# A nanobody against a DUF427 domain protein

The starting design is a nanobody whose third binding loop, CDR3, lies along a strand of a DUF427 domain-containing protein from leotiomyceta. All structures and changes in binding described here are computed predictions that no measurement has confirmed.

Target sequence: MPHVTATFNGKVIAEAEKWEYVEGNIYFPPDSVDQSVLSKSRLTTSCPWKGMASYYNINVDGKEAQDAAWYYPEPLTDKAAPIKDHVAFCR

Starting nanobody: QVQLQESGGGLVQAGGSLRLSCAASGSVTRFDGMGWYRQAPGKQREFVAISIDGRTYYAGSVKGRFTISRDNAKNTVYLQMNSLEPEDTAVYYCNVNVGIIHYWGQGTQVTVSA

Predicted starting complex, target first:
């Protein structure tokens, strides 16, 4: 399992040795994400097996991406439990 | 998932050459950038070279001596290192990316003796 980072506007905003991979997305453990660059968005979406996704906006040095990350605070099924509170980033 | 296998490191005398390889395998078959970083003992990791969007970029300290290339059919990036100097001694890390997500190799040691 390789070491992974996520980078936005020249800054490393997430870094993990262990992560989950679901439907083509890297899910970073919550303690591997720089929370200081994230702000909560009011956007939510629904997945039939993962549950309700909540979204973040990303802001780094004045550059902002709206609804650019998401997480599942309350996974709907046991199969989704491993990604609880993990953060994925839009491509 | 992505797996990275680095090879080609070792011990070489100053003025010599080495060729590093990094083969990427797994579910991701295309990468935006493929490149190399290095970290000498007690120093911060520094950029060496990248192949991205059909272009190549180099750190000033290696320009003219190092050549990066990639083989997209093999998902492999290479670093040809010529005219090696003791200051090139470091662990060399493969880095590949898809969008903002970067994958890092475990590193291969290059040691250049006087």
């Amino acid at each position: 399992m390789p070491h992974v980072t996520a980078t936005f506007n020249g800054k490393v905003i997430a870094e993990a040795e262990k992560w989950e991979y679901v439907e083509g997305n890297i899910y970073f453990p919550p303690d591997s994400v720089d929370q200081s660059v994230l702000s909560k968005s009011r956007l939510t979406t629904s997945c039939p097996w993962k549950g309700m996704a909540s979204y973040y906006n990303i802001n780094v040095d004045g550059k902002e991406a709206q609804d650019a990350a998401w997480y599942y605070p309350e996974p709907l099924t046991d199969k989704a439990a491993p990604i609880k509170d993990h953060v994925a980033f839009c491509r | 998932q992505v797996q990275l296998q680095e090879s080609g490191g070792g011990l070489v005398q100053a003025g010599g050459s080495l060729r590093l390889s990094c083969a990427a395998s797994g579910s991701v078959t295309r990468f935006d950038g493929m490149g190399w970083y290095r970290q000498a003992p007690g120093k911060q990791r520094e950029f060496v070279a990248i192949s991205i969007d059909g272009r190549t970029y180099y750190a000033g300290s290696v320009k003219g001596r190092f050549t990066i290339s990639r083989d997209n059919a093999k998902n492999t990036v290479y670093l040809q290192m010529n005219s090696l100097e003791p200051e090139d001694t470091a662990v060399y890390y493969c880095n590949v990316n898809v969008g903002i997500i970067h994958y890092w190799g475990q590193g291969t040691q290059v040691t250049v003796s006087a």

Numbering runs sequentially along each chain, without an antibody scheme. The nanobody's Ile100, His102 and framework Trp104 pair backbone to backbone with the target's Thr7, Thr5 and His3, respectively. Between these hydrogen bonds, Ile101 rests on the target's Ala6 and Phe28, and Tyr103 on its Val4 and Ile26. Ile100 also covers target Ala6 and Phe89, while the nanobody's Gln1 leans on target Trp19.

Every change is made in the nanobody, and each design is compared with its parent, the best design up to that point.

## CDR3 and the neighboring loops

What happens if we change isoleucine 100 to glutamine, isoleucine 101 to valine and tyrosine 103 to phenylalanine? The calculation strongly disfavors this design. All three parent residues sit on hydrophobic target side chains, and the variant has no reliable placement. Putting a polar amide by target Ala6 and Phe89 may be costly, but the changes cannot be separated. We keep the parent.

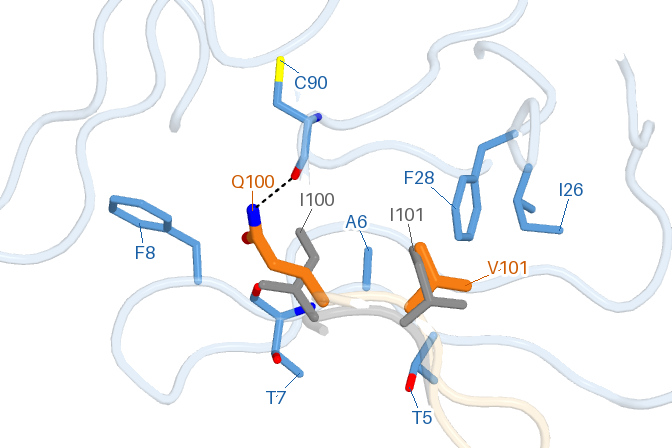
Isoleucine 100 to glutamine and isoleucine 101 to valine near target Ala6, Thr7 and Phe28, with old side chains gray, new ones orange and target residues blue. Dashes in these pictures mark polar contacts in a single prediction; a bond that most other predictions lack is treated as absent in the text.

What about valine 28 to isoleucine in CDR1, with isoleucine 100 to glycine and tyrosine 103 to aspartate? This is also strongly disfavored, and its position on the target is uncertain. Val28 only grazes target Tyr21, so the CDR3 changes are likelier causes. Glycine has no side chain to cover target Phe89, and aspartate brings charge to where target Val4 and Ile26 lie.

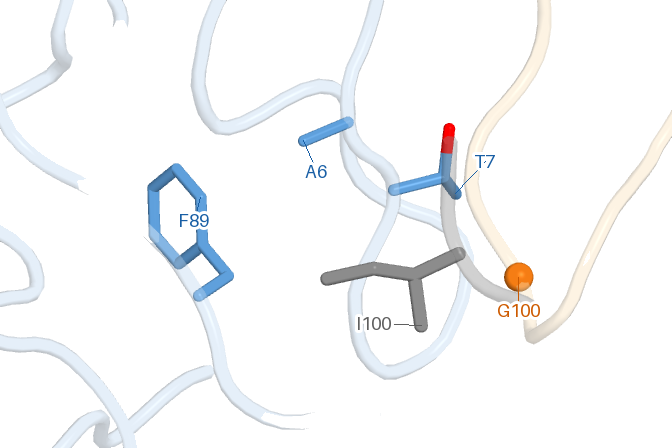
Isoleucine 100 to glycine, overlaid on the parent's pose, with target Ala6, Thr7 and Phe89.

Suppose we change arginine 30 to aspartate in CDR1 and isoleucine 52 to lysine in CDR2? The calculation favors the pair, and this becomes the parent. Neither position keeps a lasting contact with the target before or after, so the contacts leave the gain unexplained.

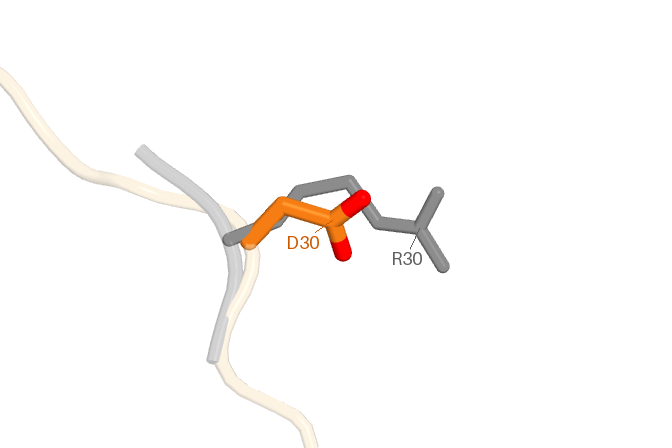
Arginine 30 to aspartate, with no target residue near enough to draw.

How does the design fare with isoleucine 101 to methionine, histidine 102 to valine and tyrosine 103 to glutamine? It is heavily disfavored and set aside. In the parent, this stretch bonds to target Thr5 and covers Ala6, Phe28, Val4 and Ile26, whereas the variant cannot be placed with confidence. Polar glutamine may suit that oily surface poorly, though either other change could contribute.

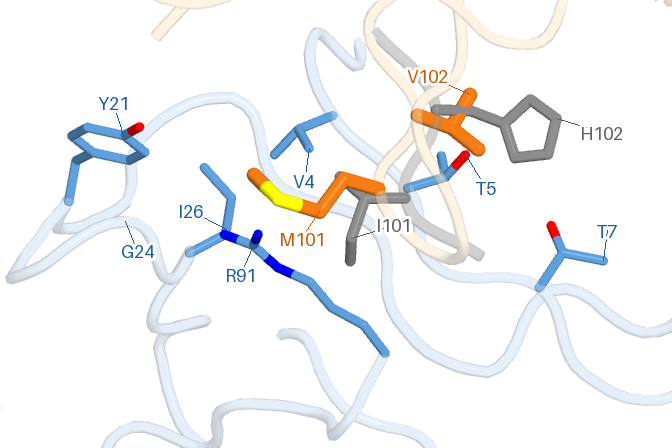
Isoleucine 101 to methionine and histidine 102 to valine, overlaid on the parent's pose, near target Thr5, Thr7 and Ile26.

What follows from serine 27 to arginine in CDR1, together with isoleucine 100 to glutamine? Again the calculation strongly disfavors the design and finds no dependable pose. Ser27 only brushes target Tyr21, while Ile100 lies against Ala6 and Phe89. Glutamine 100 has now accompanied this result with different partners, which suggests that the site prefers a nonpolar side chain.

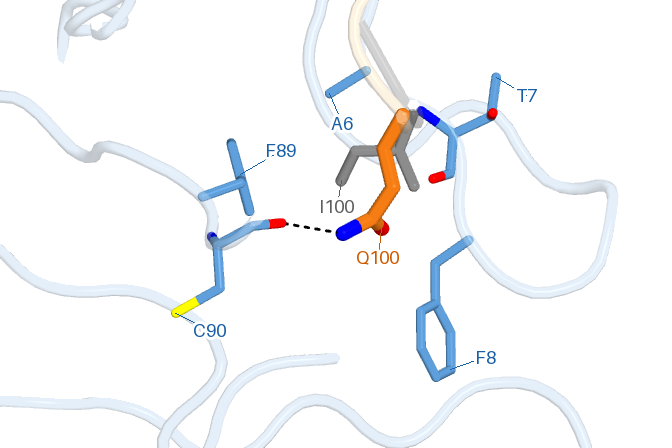
Isoleucine 100 to glutamine beside target Ala6, Thr7, Phe8 and Phe89.

## Around the rim of the interface

What do tyrosine 58 to proline in CDR2 and asparagine 97 to glutamine in CDR3 do? Together they are favored, and both carry forward. Neither position engages the target steadily in either design. Elsewhere, the nanobody's Gln1 gains a backbone hydrogen bond to target Tyr21, and its Gln106 meets target Pro2. A small shift in how the nanobody sits may be responsible.

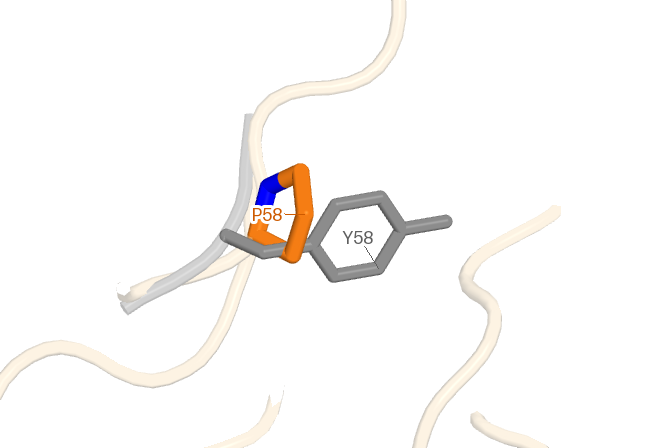
Tyrosine 58 to proline, with no target residue close enough to show.

Now take valine 28 to methionine and isoleucine 101 to phenylalanine: which way does it go? The calculation disfavors it, so the parent stays. Met28 skims target Tyr21 as valine does. Phe101 keeps target Ala6 and Phe28 and adds Ile26, Phe89 and Arg91, while Tyr103 reaches target Trp19. However, Gln1 loses its hydrogen bonds to target Trp19 and Tyr21. The larger ring may nudge the nanobody out of position, so touching more of the target need not help.

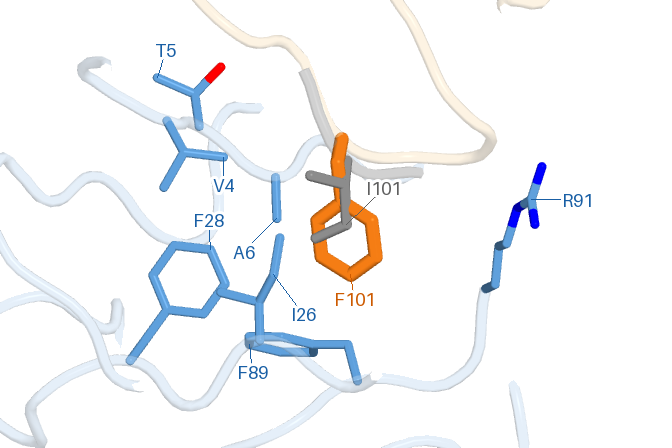
Isoleucine 101 to phenylalanine among target Ala6, Ile26, Phe28, Phe89 and Arg91.

What if phenylalanine 31 goes to tyrosine in CDR1 and valine 98 to isoleucine in CDR3? This design is favored and takes over as parent. Position 31 stays free of lasting target contact, while the longer isoleucine just reaches target Arg91, which valine does not. That light touch may help, but we cannot divide the credit.

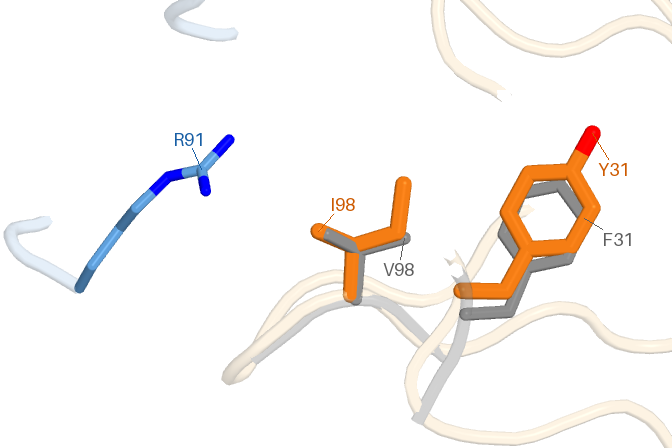
Valine 98 to isoleucine and phenylalanine 31 to tyrosine, with target Arg91.

Does it matter if we change threonine 29 to leucine in CDR1 and arginine 55 to lysine in CDR2? The calculation is essentially indifferent, and we retain the parent. Neither position holds on to the target, with the old side chain or the new.

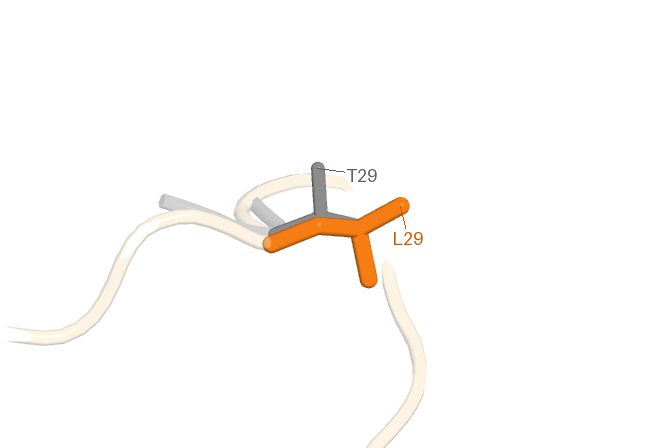
Threonine 29 to leucine, with no target residue within drawing range.

And aspartate 53 to asparagine, paired with arginine 55 to lysine? This is neither favored nor disfavored, so the parent stands. Removing a negative charge and swapping one positive side chain for another leaves both CDR2 positions without persistent target contact.

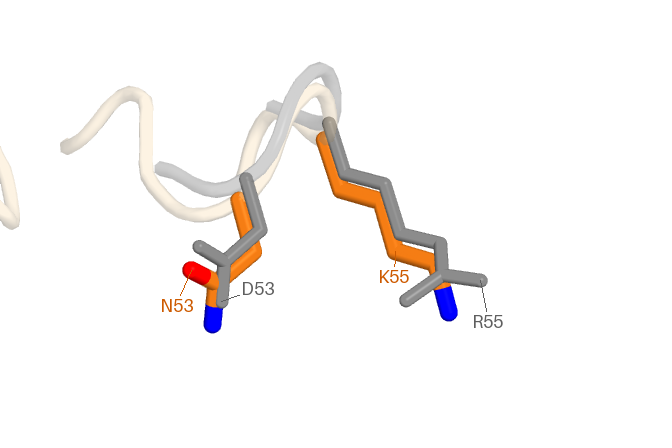
Aspartate 53 to asparagine and arginine 55 to lysine, with no target residue near enough to appear.

## The CDR3 side chains facing the target's strands

What comes of isoleucine 101 to serine with tyrosine 103 to serine? The calculation strongly disfavors the pair. The parent's side chains cover target Ala6, Phe28, Val4 and Ile26, and the variant has no trustworthy pose. Serine is small and polar, so it probably leaves this hydrophobic patch poorly covered.

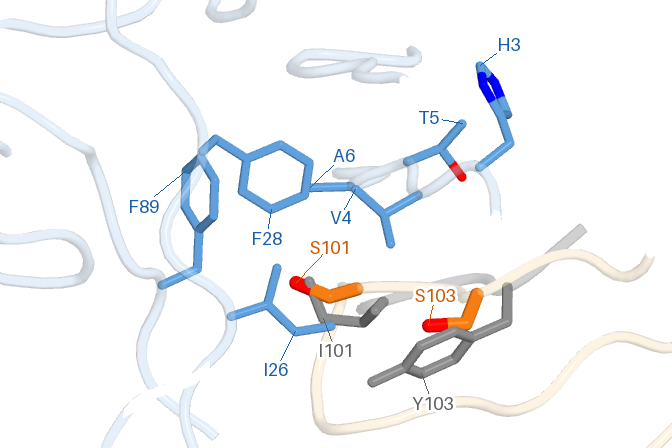
Isoleucine 101 and tyrosine 103, each changed to serine, near target Val4, Ala6, Ile26 and Phe28.

Consider isoleucine 100 to asparagine, histidine 102 to methionine and tyrosine 103 to aspartate: what would you expect? This design is heavily disfavored too, and cannot be reliably positioned. The parent's backbone bonds to target Thr7 and Thr5 could in principle form with these residues. The likelier trouble is the amide and the charge, which replace side chains lying on target Phe89 and Ile26.

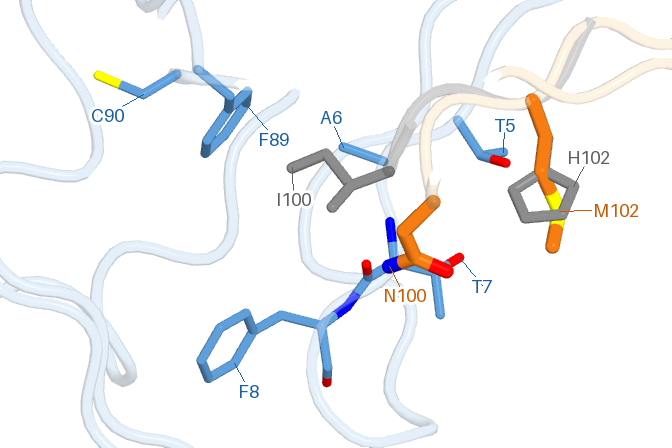
Isoleucine 100 to asparagine and histidine 102 to methionine, overlaid on the parent's pose, near target Thr5, Ala6, Thr7 and Phe89.

Where do serine 27 to tryptophan, isoleucine 100 to tyrosine and tyrosine 103 to lysine lead? They are strongly disfavored by the calculation. Trp27 turns a faint touch on target Tyr21 into packing and a hydrogen bond, and also meets Gly24. Tyr100 keeps the backbone bond to target Thr7 and trades Ala6 for Phe8, Ile58 and Ala68, still touching Phe89. But Lys103 leaves target Val4 and Ile26 for Trp19, Ile101 shifts from target Ala6 toward Phe89, and Gln1 loses its bond to Trp19. The lost central packing may outweigh the additions.

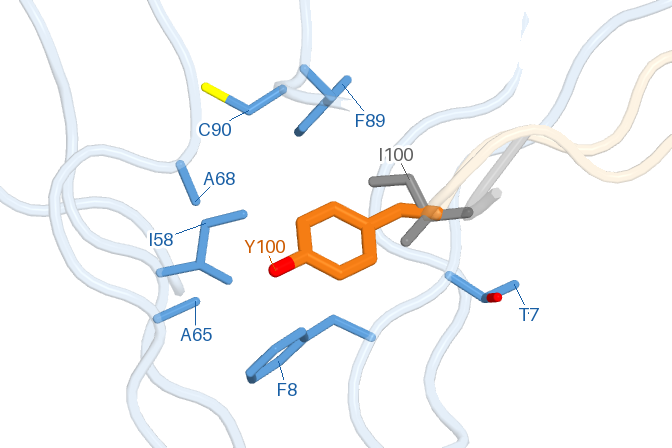
Isoleucine 100 to tyrosine near target Thr7, Phe8, Ile58, Ala68 and Phe89.

What is the effect of isoleucine 98 to tyrosine with tyrosine 103 to asparagine? The design is strongly disfavored, and the parent remains. Tyr98 goes from grazing target Arg91 to resting on both it and Ile26, while the shorter Asn103 keeps target Val4 but loses Ile26. Covering Ile26 from another position apparently does not compensate, or the tyrosine may bring a cost of its own.

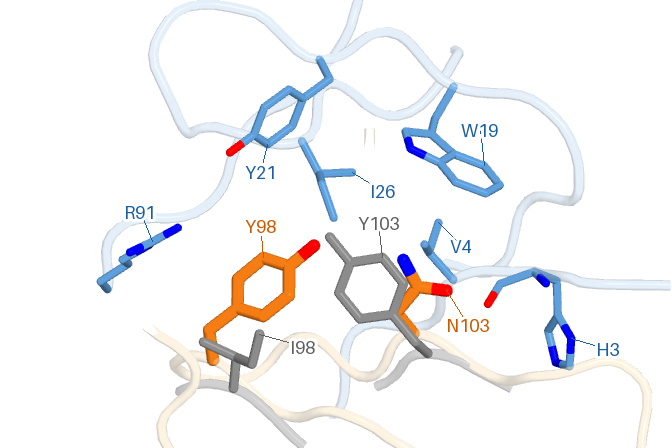
Tyrosine 103 to asparagine and isoleucine 98 to tyrosine, with target Val4, Tyr21, Ile26 and Arg91.

## CDR1 and the flanks of CDR3

What if we change aspartate 30 to arginine and isoleucine 98 to valine, restoring both starting residues? The calculation strongly disfavors this. Position 30 has no stable target contact either way, and Val98 loses the light touch on target Arg91. So small a difference hardly explains the drop, though restoring a positive charge might be unhelpful opposite that arginine.

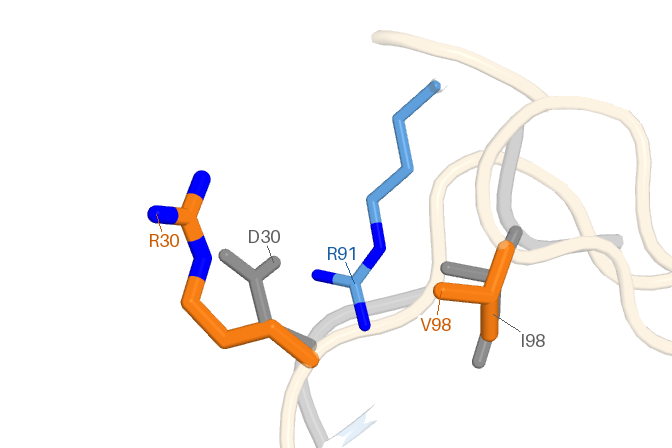
Isoleucine 98 to valine and aspartate 30 to arginine, with target Arg91.

How about threonine 29 to leucine, aspartate 53 to asparagine and tyrosine 103 to isoleucine? The combination is favored and becomes the parent. Positions 29 and 53 still make no lasting contact, while Ile103 keeps target Val4 and Ile26 and adds Pro2. Asp30 gains a salt bridge and a backbone hydrogen bond to target Arg91. Gln1 moves from target Tyr21 to Met1 and loses its bond to Trp19, and Ile101 leaves target Ala6. Leu29 and Asn53 each appeared in a neutral design, which points toward the compact, nonpolar Ile103 without isolating it.

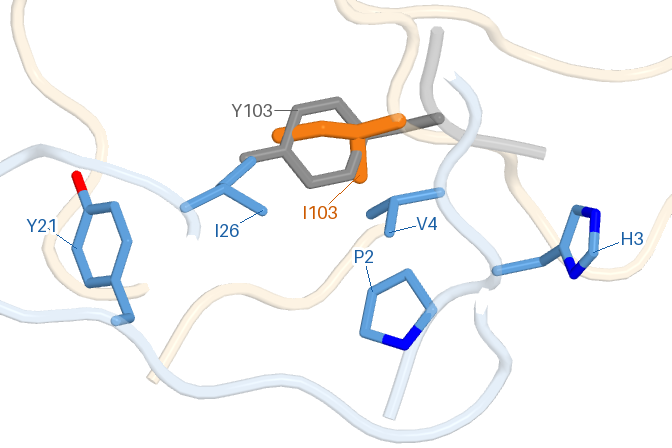
Tyrosine 103 to isoleucine beside target Pro2, Val4 and Ile26.

What do we get from serine 27 to valine, valine 28 to leucine and histidine 102 to serine? The calculation favors this design, and all three changes are kept. Val27 lies against target Tyr21 as serine does in the parent, Leu28 still only grazes it, and Ser102 preserves the backbone bond to target Thr5. Asp30 loses its bonds to target Arg91, and Gln1 leaves Met1. A nonpolar valine may suit the tyrosine ring, but the contacts offer no clear explanation.

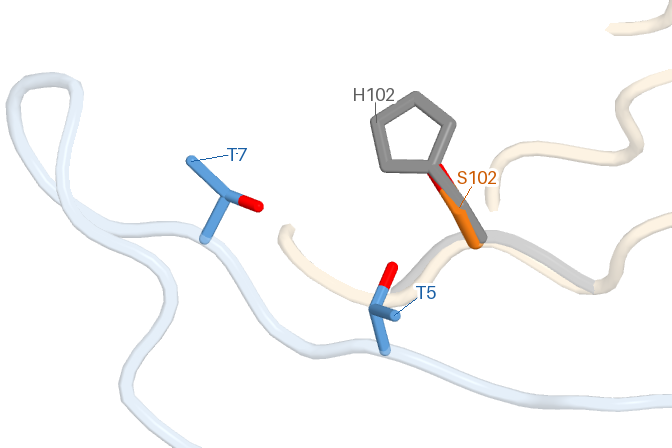
Histidine 102 to serine, with target Thr5 and Thr7.

## The interface as a whole

That last design is the best overall. The calculation favors it strongly over the start and models its interface with confidence.

Final nanobody: QVQLQESGGGLVQAGGSLRLSCAASGVLLDYDGMGWYRQAPGKQREFVAISKNGRTYPAGSVKGRFTISRDNAKNTVYLQMNSLEPEDTAVYYCNVQIGIISIWGQGTQVTVSA

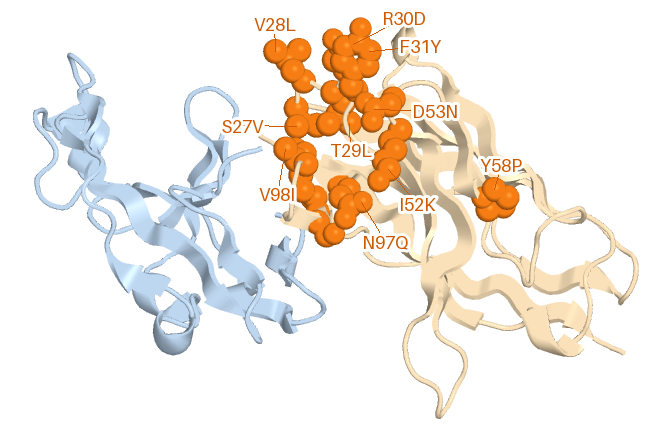
The final complex, with the target pale blue, the nanobody pale orange and side chains that differ from the start as orange spheres.

So what does this target want? The predictions favor a CDR3 that pairs with its strand, through backbone bonds from nanobody positions 100, 102 and 104 to target Thr7, Thr5 and His3. Position 102 accepts histidine or serine, and Trp104 also rests on His3 and bonds to Thr5.

Along that strand, they favor branched, nonpolar side chains: Ile100 on target Ala6 and Phe89, Ile101 on Ile26, Phe28 and Phe89, and Ile103 on Pro2, Val4 and Ile26. At the rim, the best design sets its Val2 against target Trp19 and Tyr21, and its Val27 against Tyr21. It meets target Arg91 with Ile98 and a salt bridge from Asp32.

The predictions argue against glycine or polar amides at 100, serine at 101, and small polar or charged residues at 103. Designs with added aromatic bulk at 98, 100 or 101 are also disfavored despite wider contact. Because changes always come in groups, these preferences are inferences, and firmest where the same pattern recurs.